Side-chain swaps in an antibody against a Marinicella NTF2 family protein

The binder covered a largely helical surface of a nuclear transport factor 2 (NTF2) family protein from Marinicella, along with adjoining loops and a little of one strand. That surface mixed acidic, basic and nonpolar side chains.

Target sequence: MHTTDVAQKYFDLSNQAELATIADLIHPQATYSSDNTGLYYGRKSIMQMMQQFFALHQSLHWHIDSLKQLSDHIVEIEFTCKYITADDQGSRQGIERIVAVDGQIRHIEVQAINS

Starting antibody Fv: VH: QVQLVQSGAEVKKPGSSVKVSCKASGYTSNRYAIHWVRQAPGQGLEWIGYIHLRDGETEYNQKFKDKATITADESTNTAYMELSSLRSEDTAVYYCARTDIGDAYWGQGTLVTVSS VL: DIQMTQSPSTLSASVGDRVTITCSASSSIISIHWYQQKPGKAPKLLIYTTSNLQSGVPARFSGSGSGTEFTLTISSLQPDDFATYYCHQLASILWTFGQGTKVEVK

The two are predicted to dock like this:
Amino acid sequence: MHTTDVAQKYFDLSNQAELATIADLIHPQATYSSDNTGLYYGRKSIMQMMQQFFALHQSLHWHIDSLKQLSDHIVEIEFTCKYITADDQGSRQGIERIVAVDGQIRHIEVQAINS
Amino acid sequence: QVQLVQSGAEVKKPGSSVKVSCKASGYTSNRYAIHWVRQAPGQGLEWIGYIHLRDGETEYNQKFKDKATITADESTNTAYMELSSLRSEDTAVYYCARTDIGDAYWGQGTLVTVSS
Amino acid sequence: DIQMTQSPSTLSASVGDRVTITCSASSSIISIHWYQQKPGKAPKLLIYTTSNLQSGVPARFSGSGSGTEFTLTISSLQPDDFATYYCHQLASILWTFGQGTKVEVK
């Protein structure tokens, strides 16, 4: 599975809130860095953070505005995320970089922009 | 066409152990976690735990942590669940299952009967 | 851990009735799945991600909800719909099922 296919699958699964299936794409020793949620090591830790993040929302949807392969293993995604919580709704933009090898995610970096 | 095929029914005496198998076939069958689920007679579904076939990572429901041991053989795409120190209340149908977007795949179930 | 509580545990209904089953989560979750199970058979996926019908599932089935409250509705019960229904939480890597709702002939 090419790195761009892994990134697309990851966003598709995120938009369907299929967190258990996202775990299947993530390497056991992967790392995750986000301006919004912090730094995480390991699939279990990353998935716990994602479960908690999704649970804060009534609705989440990421639109891919651009998808660019930076190298053989690195994809950069510009996205707009539309969200609804119990108290708020809106959208935020960001940049996500996904590092994947042999069809598994090794690192995810999320950088907020225009916030 | 993902399929999960389980080993056949078992009758066991209290205090013994049993090992149930779940062979996964079809595209991408080794990339997904295999979950084990118990259903005692007339009762609901209880999650036991999972294993990722590709890397062997497991996690367990705390209720079953000292009862069940989940293992895998990636070369045959087969997950195993061993139940130890069997008691009559371990009598149940045991399922293996996995999910993907818009899909759920369940084995046919394995009846384990524990009787003296 | 997130606990799922279904209501009612048993429901008596007639063909043609509108049936509503609820599932309450102990803390907020974004989505659930619904399964149908008949005696001696493995569970069958009906609804994934709260409201999406699995391929081949009749349009009389629908799902809705958010936060801690989710529902499965059968708009006009058919003979094939007498079964037990389970909600399933998998928004985390740890699975949790509701205790089940048996829909039986009135």
């Amino acid at each position: 599975m090419h790195t761009t296919d892994v990134a697309q699958k990851y966003f598709d699964l995120s938009n369907q809130a299929e967190l258990a299936t996202i775990a299947d794409l993530i390497h056991p020793q992967a790392t995750y860095s986000s301006d919004n949620t912090g730094l995480y090591y390991g699939r279990k830790s990353i998935m716990q953070m994602m479960q908690q993040f999704f649970a804060l929302h009534q609705s989440l949807h990421w639109h891919i505005d651009s998808l660019k392969q930076l190298s053989d293993h690195i994809v950069e995604i510009e996205f707009t995320c539309k969200y609804i919580t119990a108290d708020d709704q809106g959208s935020r933009q960001g940049i996500e970089r996904i590092v994947a090898v042999d069809g598994q995610i090794r690192h995810i970096e999320v950088q907020a922009i225009n916030s | 066409q993902v399929q999960l095929v389980q080993s056949g029914a078992e009758v066991k005496k209290p205090g013994s152990s049993v090992k149930v198998s779940c062979k996964a076939s079809g595209y991408t069958s080794n990339r997904y976690a295999i979950h084990w689920v118990r259903q005692a007679p007339g009762q609901g579904l209880e999650w036991i735990g999972y294993i990722h076939l590709r890397d062997g990572e497991t996690e367990y429901n705390q209720k079953f942590k000292d009862k069940a041991t989940i293992t895998a053989d990636e070369s045959t795409n087969t997950a195993y669940m061993e139940l130890s120190s069997l008691r009559s209340e371990d009598t149940a149908v045991y399922y293996c299952a996995r999910t993907d977007i818009g899909d759920a795949y369940w084995g046919q179930g394995t009846l384990v009967t524990v009787s003296s | 851990d997130i606990q799922m509580t279904q209501s009612p545990s048993t429901l008596s209904a007639s063909v043609g009735d509108r049936v509503t089953i609820t599932c309450s989560a102990s803390s907020s979750i974004i989505s659930i799945h619904w399964y149908q199970q008949k005696p001696g058979k493995a569970p069958k996926l009906l609804i994934y991600t709260t409201s999406n019908l699995q391929s081949g599932v009749p349009a009389r089935f629908s799902g809705s909800g958010s936060g801690t409250e989710f529902t499965l509705t059968i708009s006009s019960l058919q003979p094939d719909d007498f079964a037990t229904y389970y909600c399933h939480q998998l928004a985390s890597i740890l699975w949790t099922f509701g205790q089940g709702t048996k829909v039986e002939v009135k």

All structures and effects on binding were inferred by computation, and none was measured. Each variant carried one swap and was compared with the baseline, the best design up to that point. Numbering runs sequentially along each chain, without an antibody numbering scheme. Binder residues are labelled heavy-chain or light-chain; all others belong to the target.

1. Heavy-chain p.Ile101Tyr was evaluated for its effect on binding, and the prediction was unfavorable. The isoleucine, in CDR-H3, had rested against target Asp12 and Leu13. With tyrosine, the complex could not be placed reliably, so no new contacts could be read. The larger ring may have been too much for a spot that suited a compact hydrophobic group.

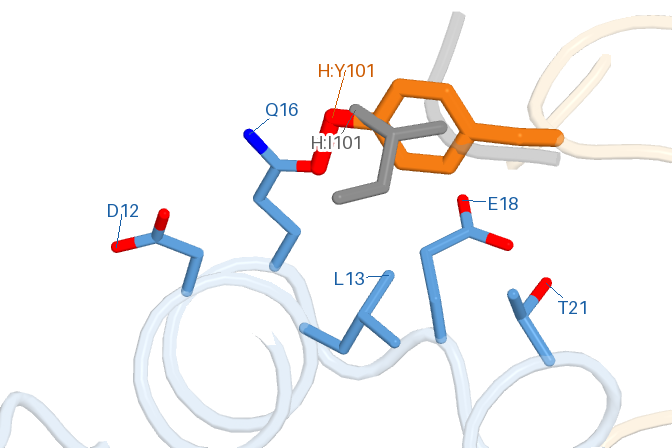
Heavy-chain p.Ile101Tyr near target Asp12, Leu13 and Glu18, with the old side chain gray, the new one orange and target residues blue. Throughout, dashed lines are the polar contacts of just the one model drawn; the text follows the consensus of the predictions, so the two can differ.

2. With heavy-chain p.His52Tyr, the binder was expected to bind more tightly. This CDR-H2 histidine had hydrogen-bonded to target Asp24 and lain against it and Arg43; tyrosine kept only the Arg43 contact. Light-chain Thr49 gained a hydrogen bond to Glu18, while heavy-chain Tyr32 and Ala33 lost hold of Asp24. An aromatic ring can pair well with arginine, but the contacts did not clearly explain the gain. The swap entered the baseline.

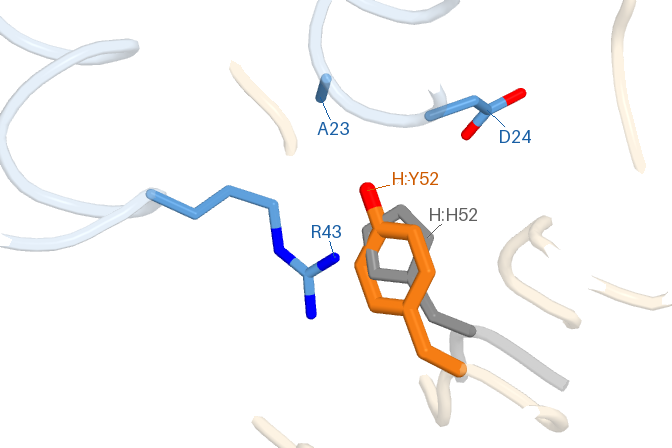
Heavy-chain p.His52Tyr beside target Ala23, Asp24 and Arg43.

3. With light-chain p.Leu90Thr applied, predicted binding was greatly enhanced. Leucine at this CDR-L3 position had only grazed target Ala20. Threonine hydrogen-bonded to Glu18, and its backbone bonded to the backbone of Leu19 and Ala20. Heavy-chain Tyr32 and Ala33 also recovered their Asp24 contacts. The smaller, polar residue plausibly let the loop settle closer while giving the target's carboxylate a partner. It was carried forward.

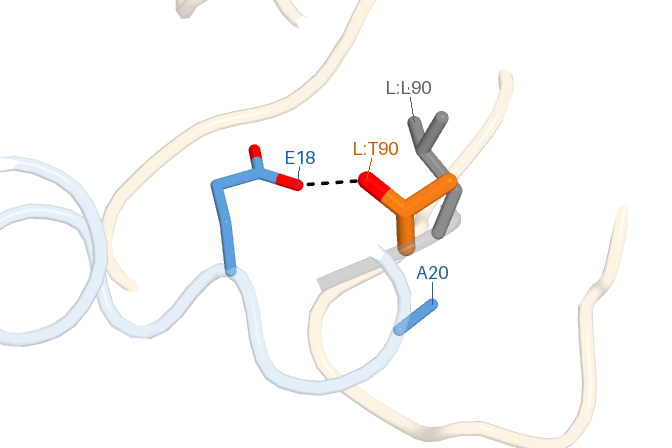
Light-chain p.Leu90Thr with target Glu18 and Ala20, the old binder superimposed on the new pose.

4. Predicted affinity after light-chain p.Ser92Thr was essentially unchanged. The CDR-L3 serine had brushed target Ala20 and Gln51, and threonine, with its extra methyl group, sat more fully against Gln51. That added contact apparently contributed little, and the baseline kept serine.

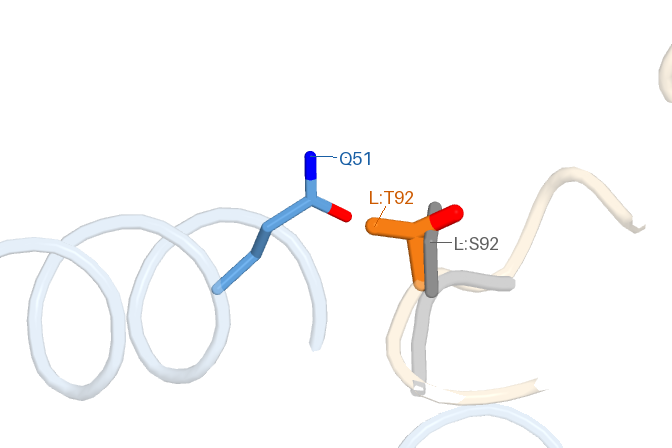
Light-chain p.Ser92Thr next to target Gln51.

5. The heavy-chain p.Asp55Tyr variant was dropped, as it was predicted to bind worse. The CDR-H2 aspartate had touched target Pro28 and formed a salt bridge with Arg43. Tyrosine lay against His27 and Pro28 and hydrogen-bonded to His27 and Gln104, while heavy-chain Arg54 lost its own bond to Gln104. The new contacts seemingly could not repay the loss of that bond and the charge pair.

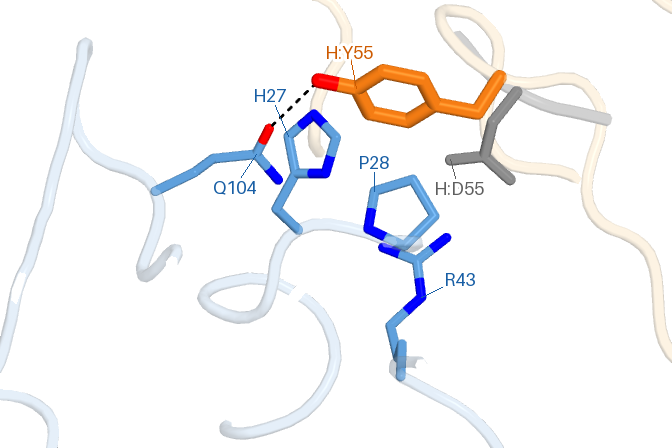
Heavy-chain p.Asp55Tyr among target His27, Pro28, Arg43 and Gln104.

6. Heavy-chain p.Arg31Tyr was assessed next, and the computed effect was unfavorable. The CDR-H1 arginine had hydrogen-bonded to the backbone of target Asp24 and touched Gln104, although it sat near the like charge of Lys9. Tyrosine removed that repulsion, kept the Gln104 contact and bonded to the backbone of Asp102 instead. However, heavy-chain Tyr32 and Ala33 lost their Asp24 contacts, and heavy-chain Arg54 its Gln104 bond, which may have outweighed the relief.

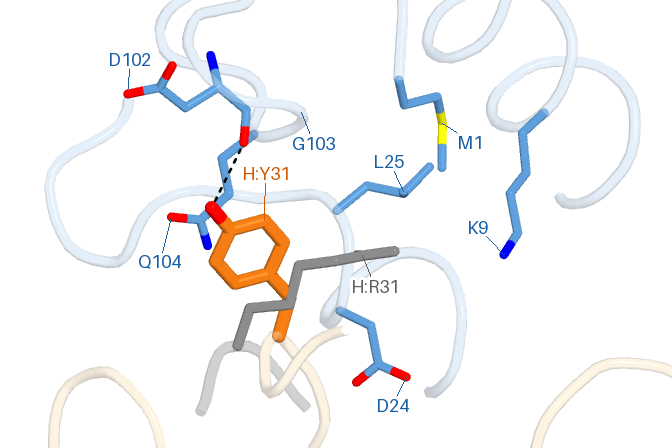
Heavy-chain p.Arg31Tyr with target residues including Lys9, Asp24, Asp102 and Gln104.

7. With heavy-chain p.Glu57Trp, the binder was expected to bind far less tightly. The CDR-H2 glutamate had made a salt bridge with target Arg43 and lain alongside Lys44. Tryptophan yielded no trustworthy model of the complex. A bulky, neutral ring was probably a poor substitute for an acid facing this basic patch.

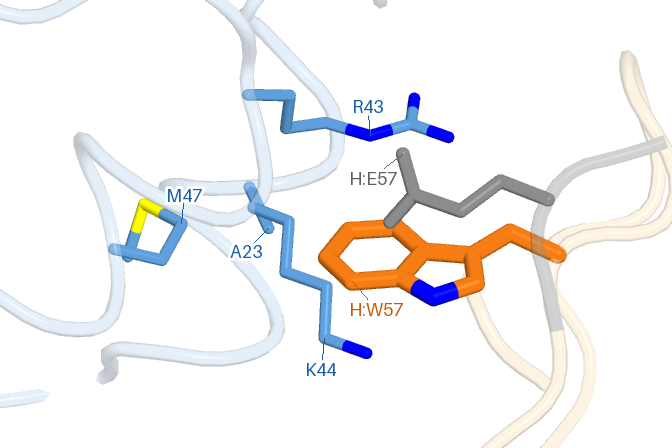
Heavy-chain p.Glu57Trp near target Ala23, Arg43, Lys44 and Met47.

8. With heavy-chain p.Thr99Val applied, binding was presumably reduced. The CDR-H3 threonine had just reached target Asp24, and valine, similar in shape but lacking the hydroxyl, only skimmed Thr21 and Asp24. Further off, heavy-chain Tyr32 gained a hydrogen bond to Lys9, but heavy-chain Ile101 and light-chain Ser31 lost their contacts with Glu18. The cost was perhaps indirect, through the positioning of nearby loops.

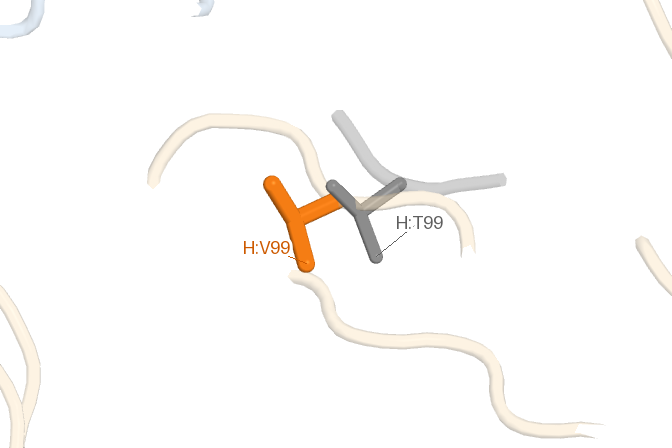
Heavy-chain p.Thr99Val, with no target residue near enough to be drawn.

9. Predicted affinity after light-chain p.His33Lys was sharply reduced. The CDR-L1 histidine had hydrogen-bonded to target Glu18, and lysine replaced this with a salt bridge, while light-chain Ser31 lost its bond to the same glutamate. Opposite charges did not guarantee a gain: the long, flexible lysine may have upset the polar groups around Glu18, and charge is costly to bury.

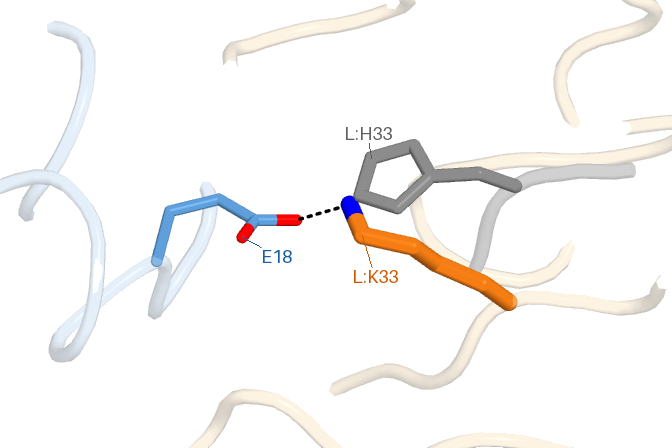
Light-chain p.His33Lys facing target Glu18.

10. The heavy-chain p.Arg54Gln variant was kept, as it was predicted to bind better. Arginine at this CDR-H2 position had hydrogen-bonded to target Gln104. Glutamine preserved that bond and added contact with Pro28. It also removed a positive charge from the neighborhood of target Arg43, which may have helped. This variant became the baseline.

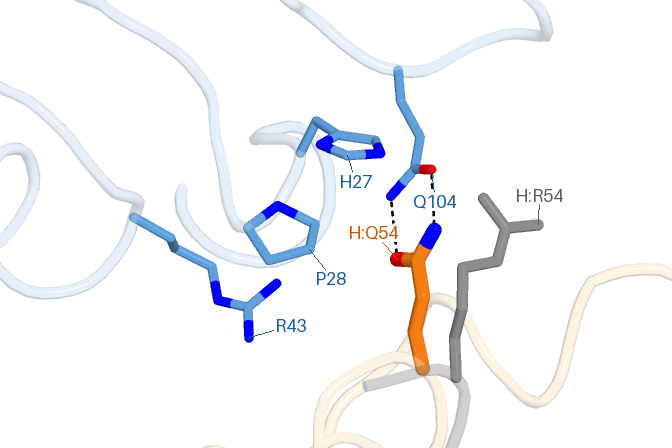
Heavy-chain p.Arg54Gln with target His27, Pro28, Arg43 and Gln104.

11. Heavy-chain p.Asp100Glu was evaluated, and the predicted effect on binding was unfavorable. Both acids formed a salt bridge from CDR-H3 to target Lys9, so the contacts left the difference unexplained. The extra methylene may have made the same pairing less comfortable.

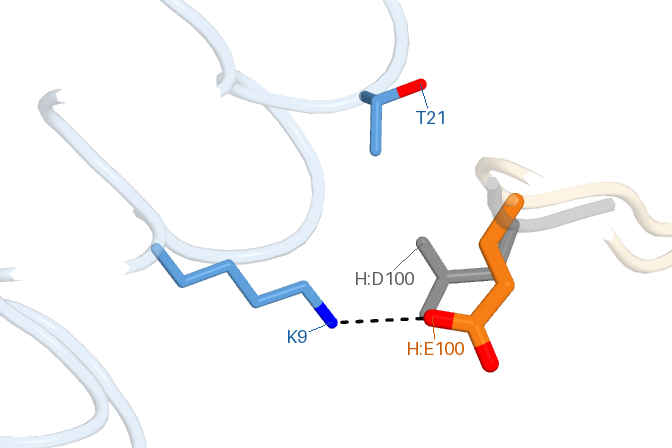
Heavy-chain p.Asp100Glu near target Lys9 and Thr21.

12. With heavy-chain p.Gln54Ile, the binder was expected to bind less tightly. Isoleucine still leaned on target Pro28, but its hydrocarbon side chain could not keep glutamine's hydrogen bond to Gln104. This suggested that touching the proline was only part of glutamine's value.

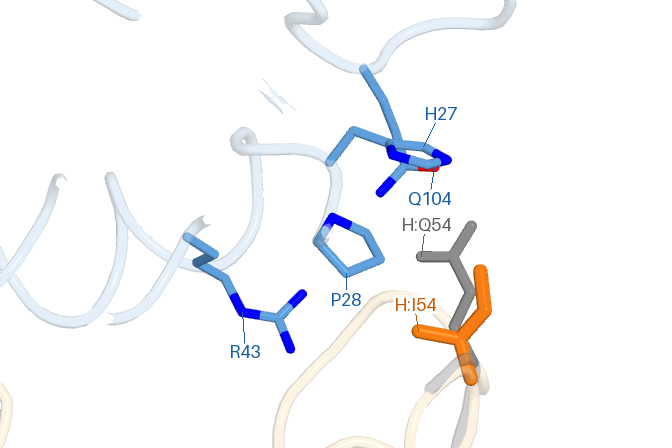
Heavy-chain p.Gln54Ile beside target His27, Pro28, Arg43 and Gln104.

13. With heavy-chain p.Gln54Asp applied, modelled binding was reduced. Aspartate kept the contact with target Pro28 and traded the Gln104 hydrogen bond for a salt bridge to Arg43, while heavy-chain Tyr52 gained a bond to the Asp24 backbone. Arg43 already had acidic partners in heavy-chain Asp55 and Glu57, so another probably added little. Of the residues tried here, only glutamine engaged both Pro28 and Gln104.

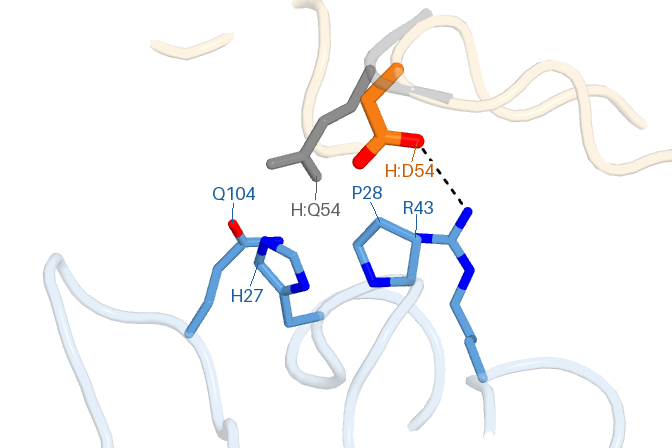
Heavy-chain p.Gln54Asp among target His27, Pro28, Arg43 and Gln104.

14. Predicted affinity after heavy-chain p.Tyr52Leu fell steeply. In the current baseline, the tyrosine nestled against target Ala23, Asp24 and Arg43 and hydrogen-bonded to Asp24. Leucine touched the same residues without the hydrogen bond, and the binder shifted on the target. Heavy-chain Ala33 lost its bond to Asp24, although heavy-chain Tyr32 made a new one. Together with the earlier histidine, this suggested that a large ring with a polar group suited the site best.

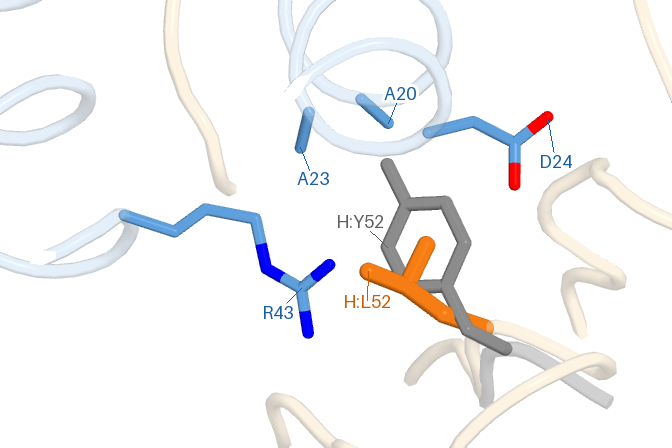
Heavy-chain p.Tyr52Leu with target Ala20, Ala23, Asp24 and Arg43, the old binder superimposed on the new pose.

15. The light-chain p.Thr90Val variant was set aside, as it was predicted to bind much worse. Valine retained the backbone bonds to target Leu19 and Ala20 but lost the hydrogen bond to Glu18 and the close fit against Ala20. Heavy-chain Ile101 also parted from Glu18. Because valine nearly matches threonine in shape, the comparison pointed to the hydroxyl, beyond mere smallness, as threonine's advantage over leucine.

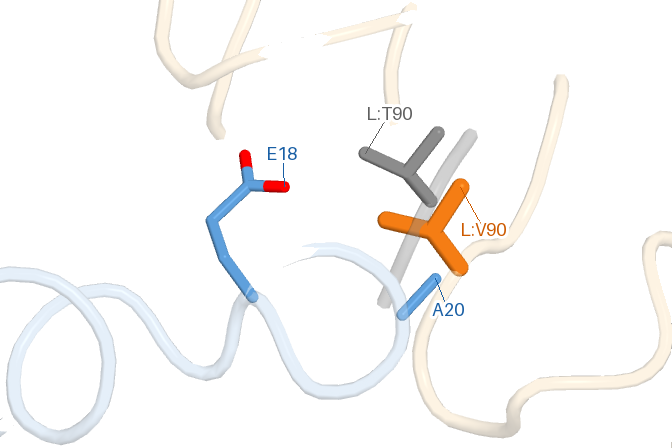
Light-chain p.Thr90Val next to target Glu18 and Ala20.

16. Heavy-chain p.Ala33Arg was examined, and the prediction was strongly unfavorable. The CDR-H1 alanine had hydrogen-bonded to target Asp24 through its backbone. With arginine, no dependable binding arrangement emerged. Despite the opposite charge nearby, a backbone held so close to the target probably left no room for a long side chain.

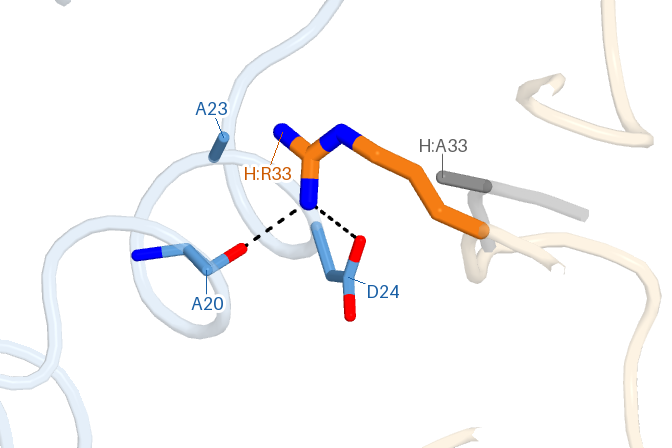
Heavy-chain p.Ala33Arg near target Ala20, Ala23 and Asp24.

17. With light-chain p.Ser31Gly, the binder was expected to bind less tightly. The CDR-L1 serine had hydrogen-bonded to target Glu18, whereas glycine made only glancing contact. A new bond from light-chain Thr49 to Gln16 did not make up the difference. Losing the hydroxyl was the likely cause, though glycine may also have loosened the loop.

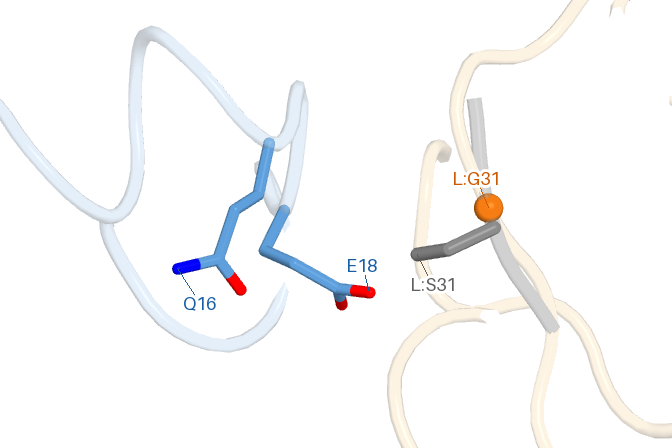
Light-chain p.Ser31Gly beside target Gln16 and Glu18.

The best design overall came from variant 10 and carried heavy-chain p.His52Tyr, light-chain p.Leu90Thr and heavy-chain p.Arg54Gln. It was predicted to bind far better than the starting antibody, and its interface was modelled with confidence.

Final sequence: VH: QVQLVQSGAEVKKPGSSVKVSCKASGYTSNRYAIHWVRQAPGQGLEWIGYIYLQDGETEYNQKFKDKATITADESTNTAYMELSSLRSEDTAVYYCARTDIGDAYWGQGTLVTVSS VL: DIQMTQSPSTLSASVGDRVTITCSASSSIISIHWYQQKPGKAPKLLIYTTSNLQSGVPARFSGSGSGTEFTLTISSLQPDDFATYYCHQTASILWTFGQGTKVEVK

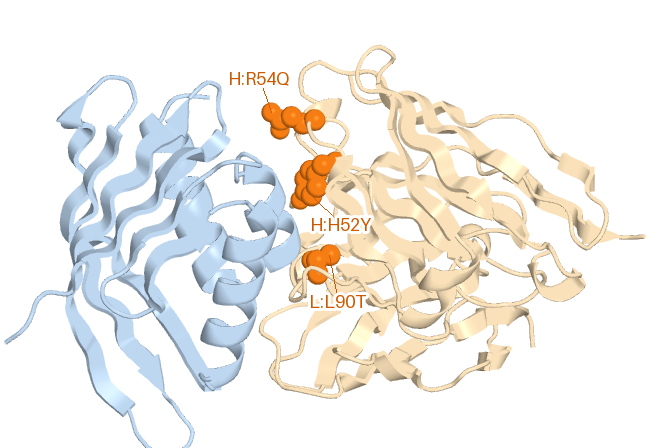
The whole final complex, with the target pale blue, the binder pale orange and the side chains that differ from the start as orange spheres.

The predictions favored surrounding target Glu18 with compact, neutral hydrogen-bonding groups: light-chain Ser31, His33 and, notably, Thr90, whose backbone also met that of Leu19 and Ala20. Around target Asp24, they favored a small residue at heavy-chain position 33 and tyrosine at heavy-chain position 52, which also covered Ala23 and Arg43. The basic residues were best met by acids, with heavy-chain Asp55 and Glu57 at Arg43 and the short heavy-chain Asp100 at Lys9; heavy-chain Glu59 paired with Lys44 but was never varied. Heavy-chain position 54 did best with a neutral amide reaching Pro28 and Gln104, and heavy-chain position 101 with isoleucine against Leu13 and Glu18.

The predictions argued against replacing the paired acids, heavy-chain Arg31 or heavy-chain Ile101 with bulky aromatics, and against removing the hydroxyls at light-chain positions 31 and 90 or heavy-chain position 99. They also discouraged adding a charge merely because an opposite one lay nearby. On this surface, they favored side chains that fitted closely and left their neighbors' hydrogen bonds in place.